Side-chain swaps in a minibinder against a HicB-like antitoxin

How does a helical binder hold a surface that mixes acidic side chains, an exposed aromatic ring and sulfur-containing residues? Covering nonpolar groups is generally favorable, but charges and backbone groups that lose their water need new partners. This is the problem posed by the target, a HicB-like antitoxin domain-containing protein from Selenomonadaceae.

Target sequence: MKHYYPAVFETAEEGGYTVTIPDIEGCFTEGRTLEQAMWMAQDAIGCMLEGTDEKDYPRARGVKSVDTSEFADCFVTLVEFDRQIYEQRCRDILIAREQLAALA

Starting 79-residue minibinder: MSRLIRRILILLNALLQAKVKGRIVTGGEEVPYGETEAEREIVAEARRLLEEAGLPTEIDLAAGSEEEIRSLIDRARRR

Folding the sequences together gives this model.
């Protein structure tokens, strides 16, 4: 099932973005590009929610309900999270490492 | 939330993510963080910031368990 969490993307002085996901307690990440920051946000959601039944996932607020007053140069957008896609991404890392180890 | 605490949470989340993925890749073993120079720098920065914020610094971030890192995240976000 797909879940959509609003996330605050703040531009960093060195380039890239920091990402805050207000509906998931303690969920913060960053990336060097918008694409990487989005990827890292999906990863952070999966990490923070590991072990949580999907029916018990935090409820997402609407994008317009996110208070951005603490952030300077930022925008809010939705991060799509799908547990099956997250788990497959983790499995793909394992497969790649096994293939690399077989060559060494 | 202060910028200091936010930076701490970004670093702690990165550590937790690496430990979770390392456990998945090794088939269930917890894997220490800090094997590369870049990882050691992240640990050092997180330790400095935790001290600056008055948060616990006794947890070994590199070798600490996922549960210890999650607990530290919970303490930091409550500040």
């Amino acid at each position: 099932m797909k879940h959509y969490y609003p996330a605050v993307f703040e531009t960093a002085e060195e380039g890239g973005y920091t990402v805050t996901i207000p509906d998931i307690e303690g969920c913060f990440t960053e990336g060097r590009t918008l694409e990487q920051a989005m990827w890292m946000a999906q990863d952070a959601i999966g990490c923070m929610l590991e072990g949580t039944d999907e029916k018990d996932y935090p409820r997402a607020r609407g994008v317009k309900s996110v208070d951005t007053s603490e952030f300077a140069d930022c925008f809010v957008t939705l991060v799509e999270f799908d547990r099956q896609i997250y788990e497959q991404r983790c499995r793909d890392i394992l497969i790649a490492r096994e293939q690399l180890a077989a060559l060494a | 939330m202060s910028r200091l605490i936010r930076r701490i949470l970004i670093l702690l989340n990165a550590l937790l993510q690496a430990k979770v993925k390392g456990r998945i890749v090794t088939g269930g073993e917890e894997v220490p963080y800090g094997e590369t120079e870049a990882e050691r720098e992240i640990v050092a920065e997180a330790r400095r910031l935790l001290e600056e914020a008055g948060l616990p610094t006794e947890i070994d971030l590199a070798a600490g368990s996922e549960e210890e890192i999650r607990s530290l995240i919970d303490r930091a976000r409550r500040r």

All structures and changes in binding here come from computation, not measurement. Each design is made from and compared with the parent, meaning the best design so far.

Does N13W damage binding to the target? It does; predicted binding suffers greatly. In the parent, N13 on the binder's first helix hydrogen-bonds to the backbone of target G26 and rests against target F28. With tryptophan there, the binder cannot be placed reliably. The large ring probably fits poorly where a small amide meets the backbone, and the parent is kept.

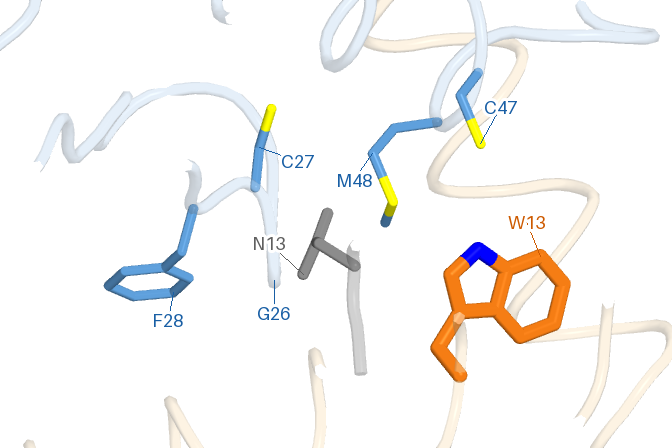
N13W is overlaid on the parent's pose, with the old side chain gray, the new one orange, and target residues including G26, F28 and M48 blue. Here and below, any dashes link polar atoms that lie close in one sampled model; some don't hold up in repeat predictions, and the text doesn't count them.

Do N13K and K21R together make this binder stickier to the target? No, it is predicted to be far less sticky. The swaps replace the amide that bonds to target G26 and a first-helix lysine that forms a salt bridge with target D43. No dependable bound arrangement emerges, so this design cannot show which swap is responsible. The parent stands.

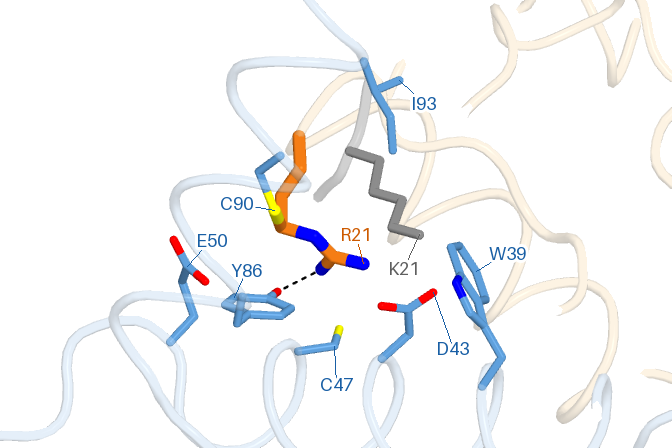
K21R is shown with target W39, D43, C90 and I93.

Would N13K alone leave the binder binding any differently from the parent? Yes, much more weakly in the prediction. Again the complex is too uncertain to read, but the lysine is evidently enough to cause a large loss without K21R. A long, charged side chain is plausibly a poor substitute for asparagine against the backbone of target G26, and the swap is dropped.

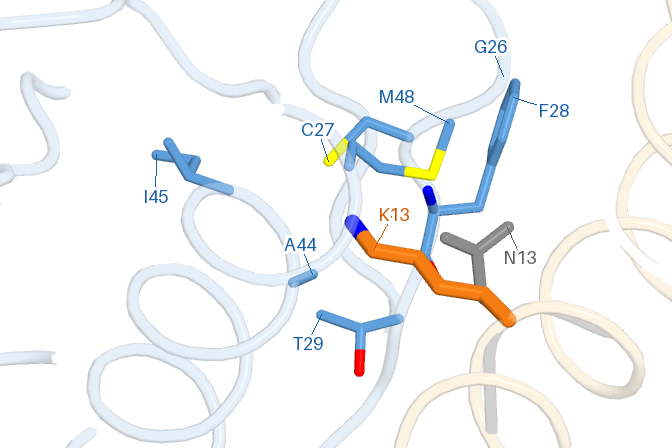
N13K is overlaid on the parent's pose near target G26, F28 and M48.

True or false: K21R with R70Y would cost the binder some of its binding? False; it gains predicted binding. Binder R21 keeps the salt bridge to target D43 and also lies against target C90. On the third helix, binder position 70 trades a hydrogen bond to the backbone of target C47 for contact with target M48. Elsewhere, binder Q17 gains a hydrogen bond to target D43, while binder R3 loses its salt bridge to target E10. The added packing may help, though neither swap can be credited alone. This design becomes the parent.

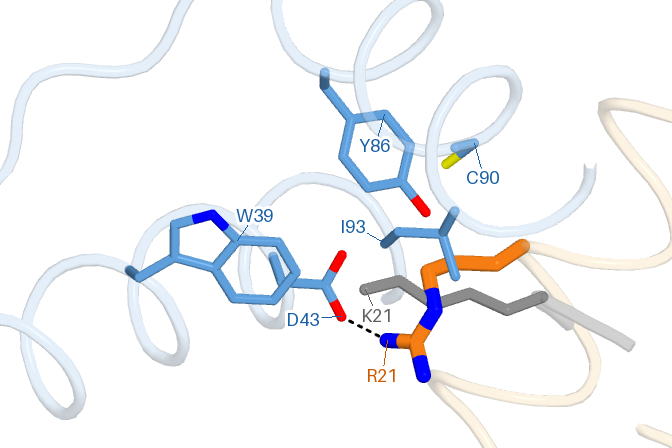
K21R appears among target W39, D43, Y86, C90 and I93.

Does R3H with R23M leave binding intact? No, it severely impairs modelled binding. Both positions are on the binder's first helix, where R3 only grazes target E13 and R23 forms a salt bridge with target E50. The new design has no trustworthy placement. Losing that charge pair is a likely cause, but the swaps are not separated, and neither is kept.

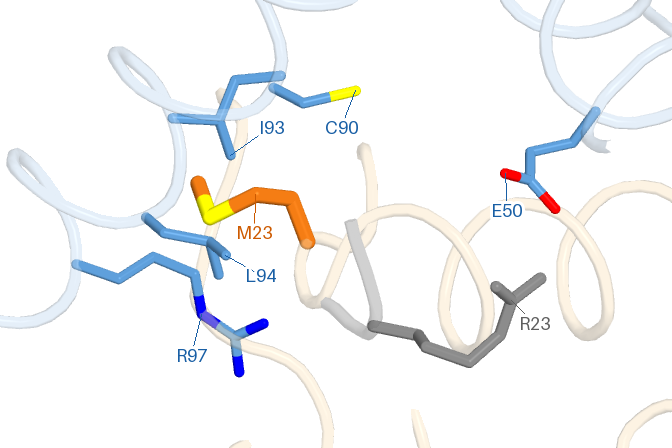
R23M is overlaid on the parent's pose beside target E50, I93 and L94.

Does I24V with R77P damage binding? It does; computed binding falls sharply. In the parent, first-helix I24 nestles against target E50, Y86 and C90, and third-helix R77 pairs with target E25. The new contacts cannot be resolved. Valine has less reach, while proline removes the charge and tends to disrupt helices, so either could contribute. The parent stays.

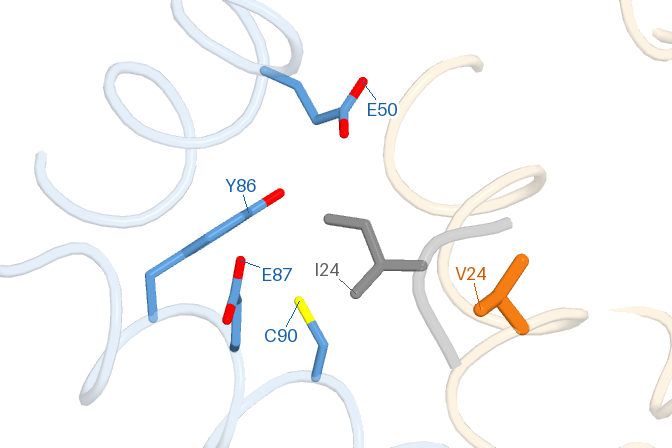
I24V is overlaid on the parent's pose with target E50, Y86, E87 and C90.

Does N13S make the binder stickier? No, it is expected to be much less sticky, and it finds no convincing position on the target. Serine is small and polar, so excess bulk cannot explain every loss at binder position 13. More likely, asparagine has the particular length and geometry to reach the backbone of target G26 while touching target F28. The parent keeps N13.

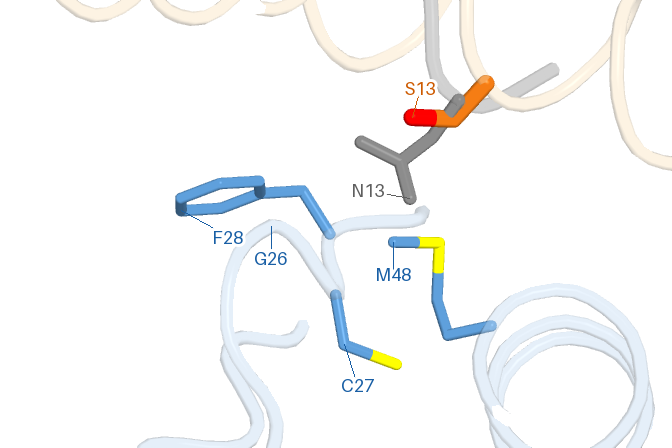
N13S is shown beside target G26, C27, F28 and M48.

Would N13Y leave the binder binding any differently from the parent? Yes, far more weakly, according to the prediction. Tyrosine can form hydrogen bonds, but its hydroxyl sits at the far end of a rigid ring and probably cannot reproduce the bond to target G26. With no reliable complex to inspect, that remains an inference. The swap is set aside.

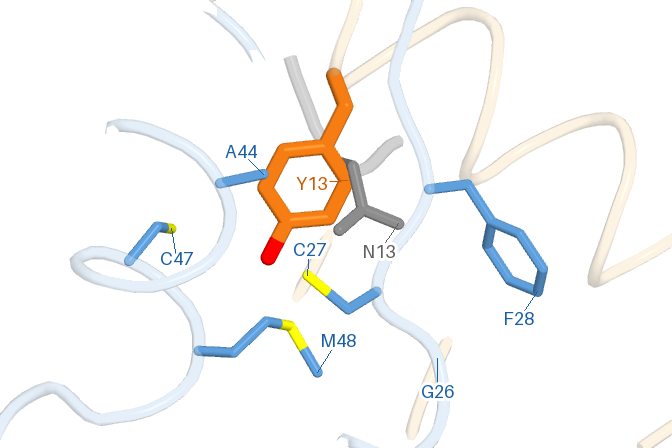
N13Y is shown among target G26, F28, A44, C47 and M48.

True or false: V25A would cost the binder some of its binding? False; the predicted gain is large. First-helix V25 touches target C90, R91 and L94, and alanine keeps the contacts with C90 and L94. Further along, binder N13 gains a hydrogen bond to the backbone of target F28, and binder Q17 gains bonds to target T29 and the backbone of target M40. Alanine is smaller and favors helices more than valine does, so it may let the whole helix seat better. This design is the new parent.

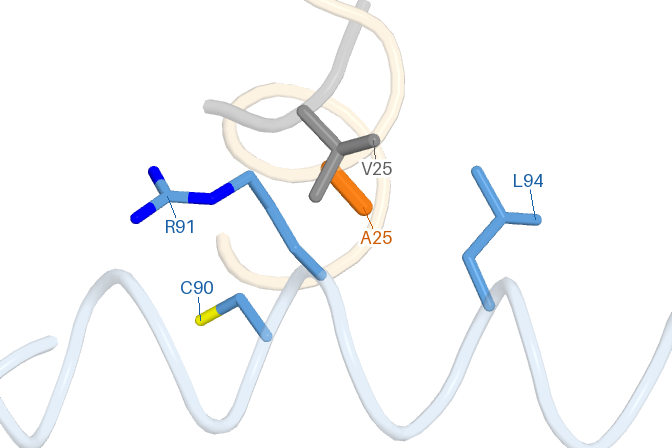
V25A is shown facing target C90, R91 and L94.

Does R6K with L16F leave binding intact? No, predicted binding is badly impaired. First-helix R6 bridges target E10 and E70 and lies against target F28 and F71, whereas lysine retains only the E10 salt bridge. Binder F16 touches target C47, as leucine did. Binder M1, I10 and Q17 also lose contacts, while new ones form around target R91 and R97. Arginine's broad, flat charged group seems better suited to this acidic and aromatic patch, though the bulkier F16 may share the blame. Both swaps are dropped.

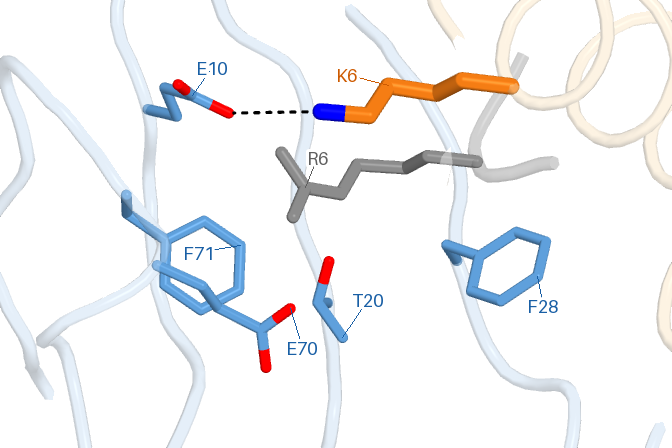
R6K is shown with target E10, F28, E70 and F71.

Does L9A with R23L damage binding? It does; modelled binding suffers heavily. On the first helix, A9 still touches target F28, but L23 gives up the salt bridge to target E50 and finds no lasting partner. Binder M1 and R6 both lose hold of target E70, although R6 gains a hydrogen bond to target T18. The lost charge pairs and a smaller nonpolar surface at binder position 9 may both matter. The parent is unchanged.

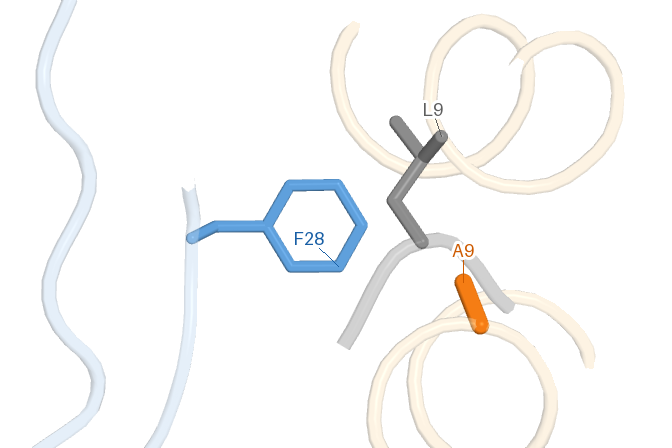
L9A is shown next to target F28.

Do L9F and N13W make the binder stickier? No, far less sticky in the prediction. Binder F9 stays against target F28. Binder W13 keeps the hydrogen bond to that residue's backbone and reaches target M48, but loses the bond to target G26. Binder M1 also lets go of target F28 and E70, and binder R6 of target E10. The earlier loss with N13W alone makes tryptophan the likelier cause, without clearing L9F. Neither is carried forward.

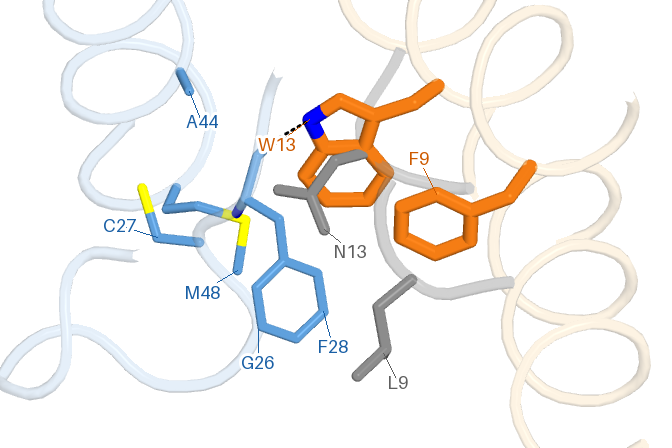
N13W and L9F are shown with target G26, F28 and M48.

Would L9F with I10E leave the binder binding any differently from the parent? Yes, it is computed to bind much more weakly. In the parent, L9 touches target F28, and its neighbor I10 covers the target's strand residues T18, F28, T29 and E30. The new design yields no credible complex. Glutamate would bring a partly buried negative charge close to target E30, a plausible penalty, though the share due to L9F is unknown. The parent remains.

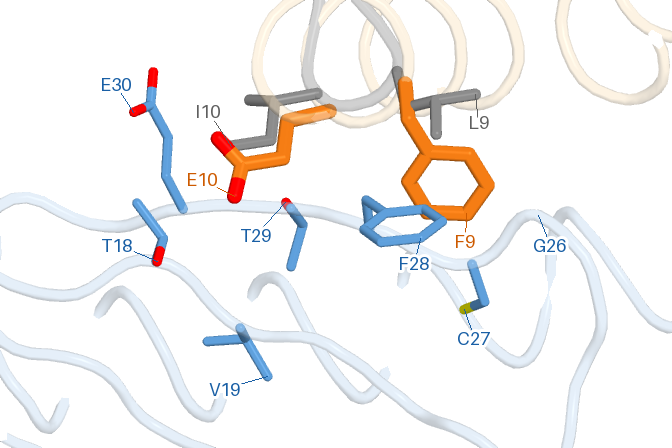
I10E and L9F are overlaid on the parent's pose near target T18, F28, T29 and E30.

True or false: M1R with Q17R would cost the binder some of its binding? True, much predicted binding is lost. In the binder's opening loop, M1 touches target F28 and hydrogen-bonds through its backbone to target E70, whereas R1 makes no persistent contact. First-helix R17 keeps the bond to target T29 and forms a salt bridge with target D43, but loses the bond to the backbone of target M40. Binder R6 also loses its salt bridges. The new charge pair apparently cannot repay these losses, and both swaps are discarded.

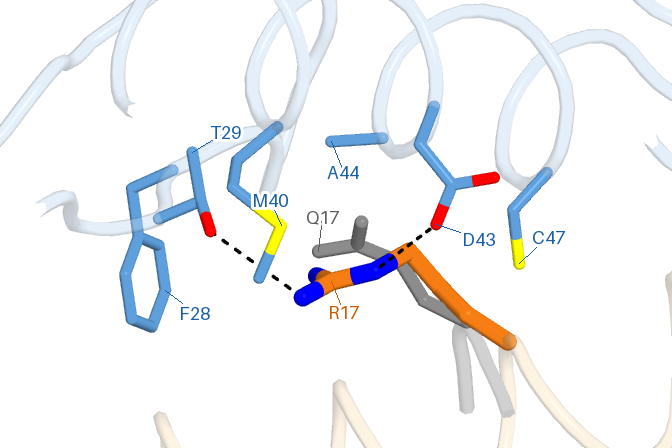
Q17R is shown among target T29, M40, D43, A44 and C47.

Does L15I with Y70R leave binding intact? Yes, and it improves predicted binding. First-helix position 15 has no sustained contact with the target as either residue. Binder position 70 returns to arginine, exchanging contact with target M48 for the hydrogen bond to the backbone of target C47. Meanwhile, binder N13 loses its bond to target F28, binder I24 leaves target E50, and binder D74 no longer sits close to target E25. The restored bond and reduced repulsion may help, but an indirect effect of L15I is also possible. This design becomes the parent.

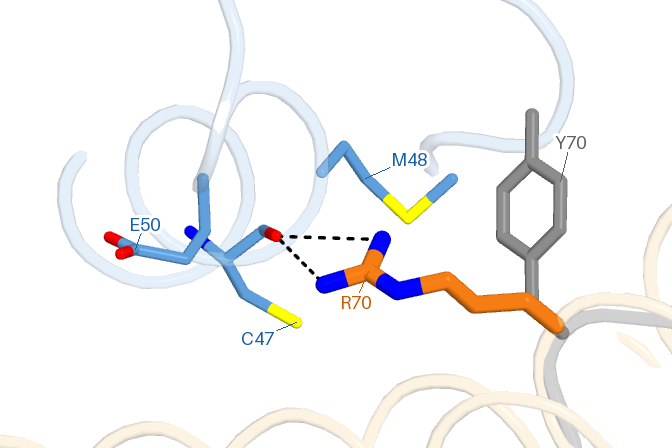
Y70R is shown beside target C47, M48 and E50.

Does L9Y with I73V damage binding? It does; the expected loss is large. Binder Y9 touches target G26 as well as F28, while third-helix V73 loses the contact that isoleucine made with G26. Binder N13 regains its bond to the backbone of target F28 but stops packing against that residue, and binder Q17 loses its bond to target T29. A larger ring and a shortened side chain may together disturb the fit here. Neither swap is kept.

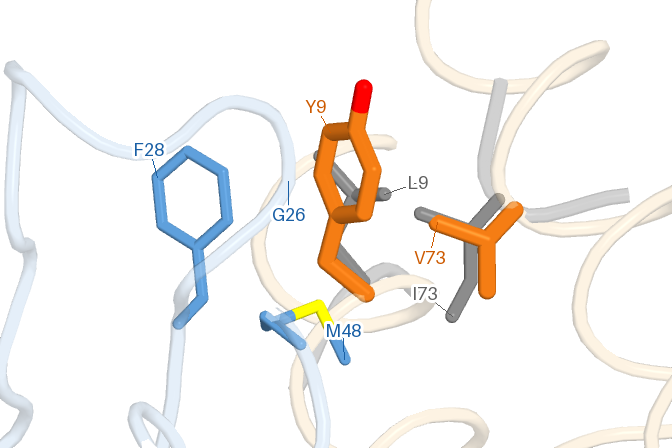
L9Y and I73V are shown with target G26, F28 and M48.

The best design overall is the one produced by L15I with Y70R. It differs from the start by L15I, K21R and V25A, is predicted to bind far better, and has a confidently modelled interface.

Final sequence: MSRLIRRILILLNAILQAKVRGRIATGGEEVPYGETEAEREIVAEARRLLEEAGLPTEIDLAAGSEEEIRSLIDRARRR

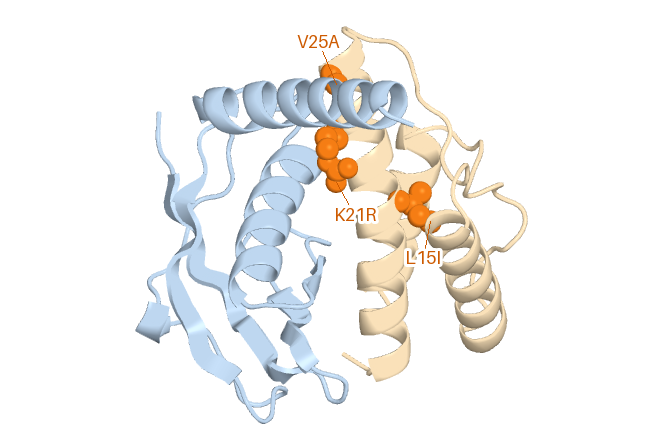
The whole final complex shows the target in pale blue and the binder in pale orange, with side chains that differ from the start as orange spheres.

What does this target want from a binder? The predictions favor a first helix that carries most of the interface. Nonpolar binder residues M1, L9 and I10 gather around target F28, L16 and V20 cover target C47, and I24 and a small A25 meet the helix bearing target C90. Binder amides N13 and Q17 supply hydrogen bonds to the target's backbone. Binder arginines answer the target's acids: R6 pairs with E10 and E70, R7 with E30, R21 with D43, R23 with E50 and R77 with E25. From the third helix, binder R70 and I73 also reach target C47 and G26, respectively.

The clearest predicted preferences, each isolated by single swaps, are alanine over valine at binder position 25 and asparagine over tryptophan, lysine, serine or tyrosine at position 13. More tentatively, the paired swaps argue against removing the binder's arginines at 6 and 23, placing an acid at 10, trimming the isoleucines at 24 and 73, or putting proline in the third helix.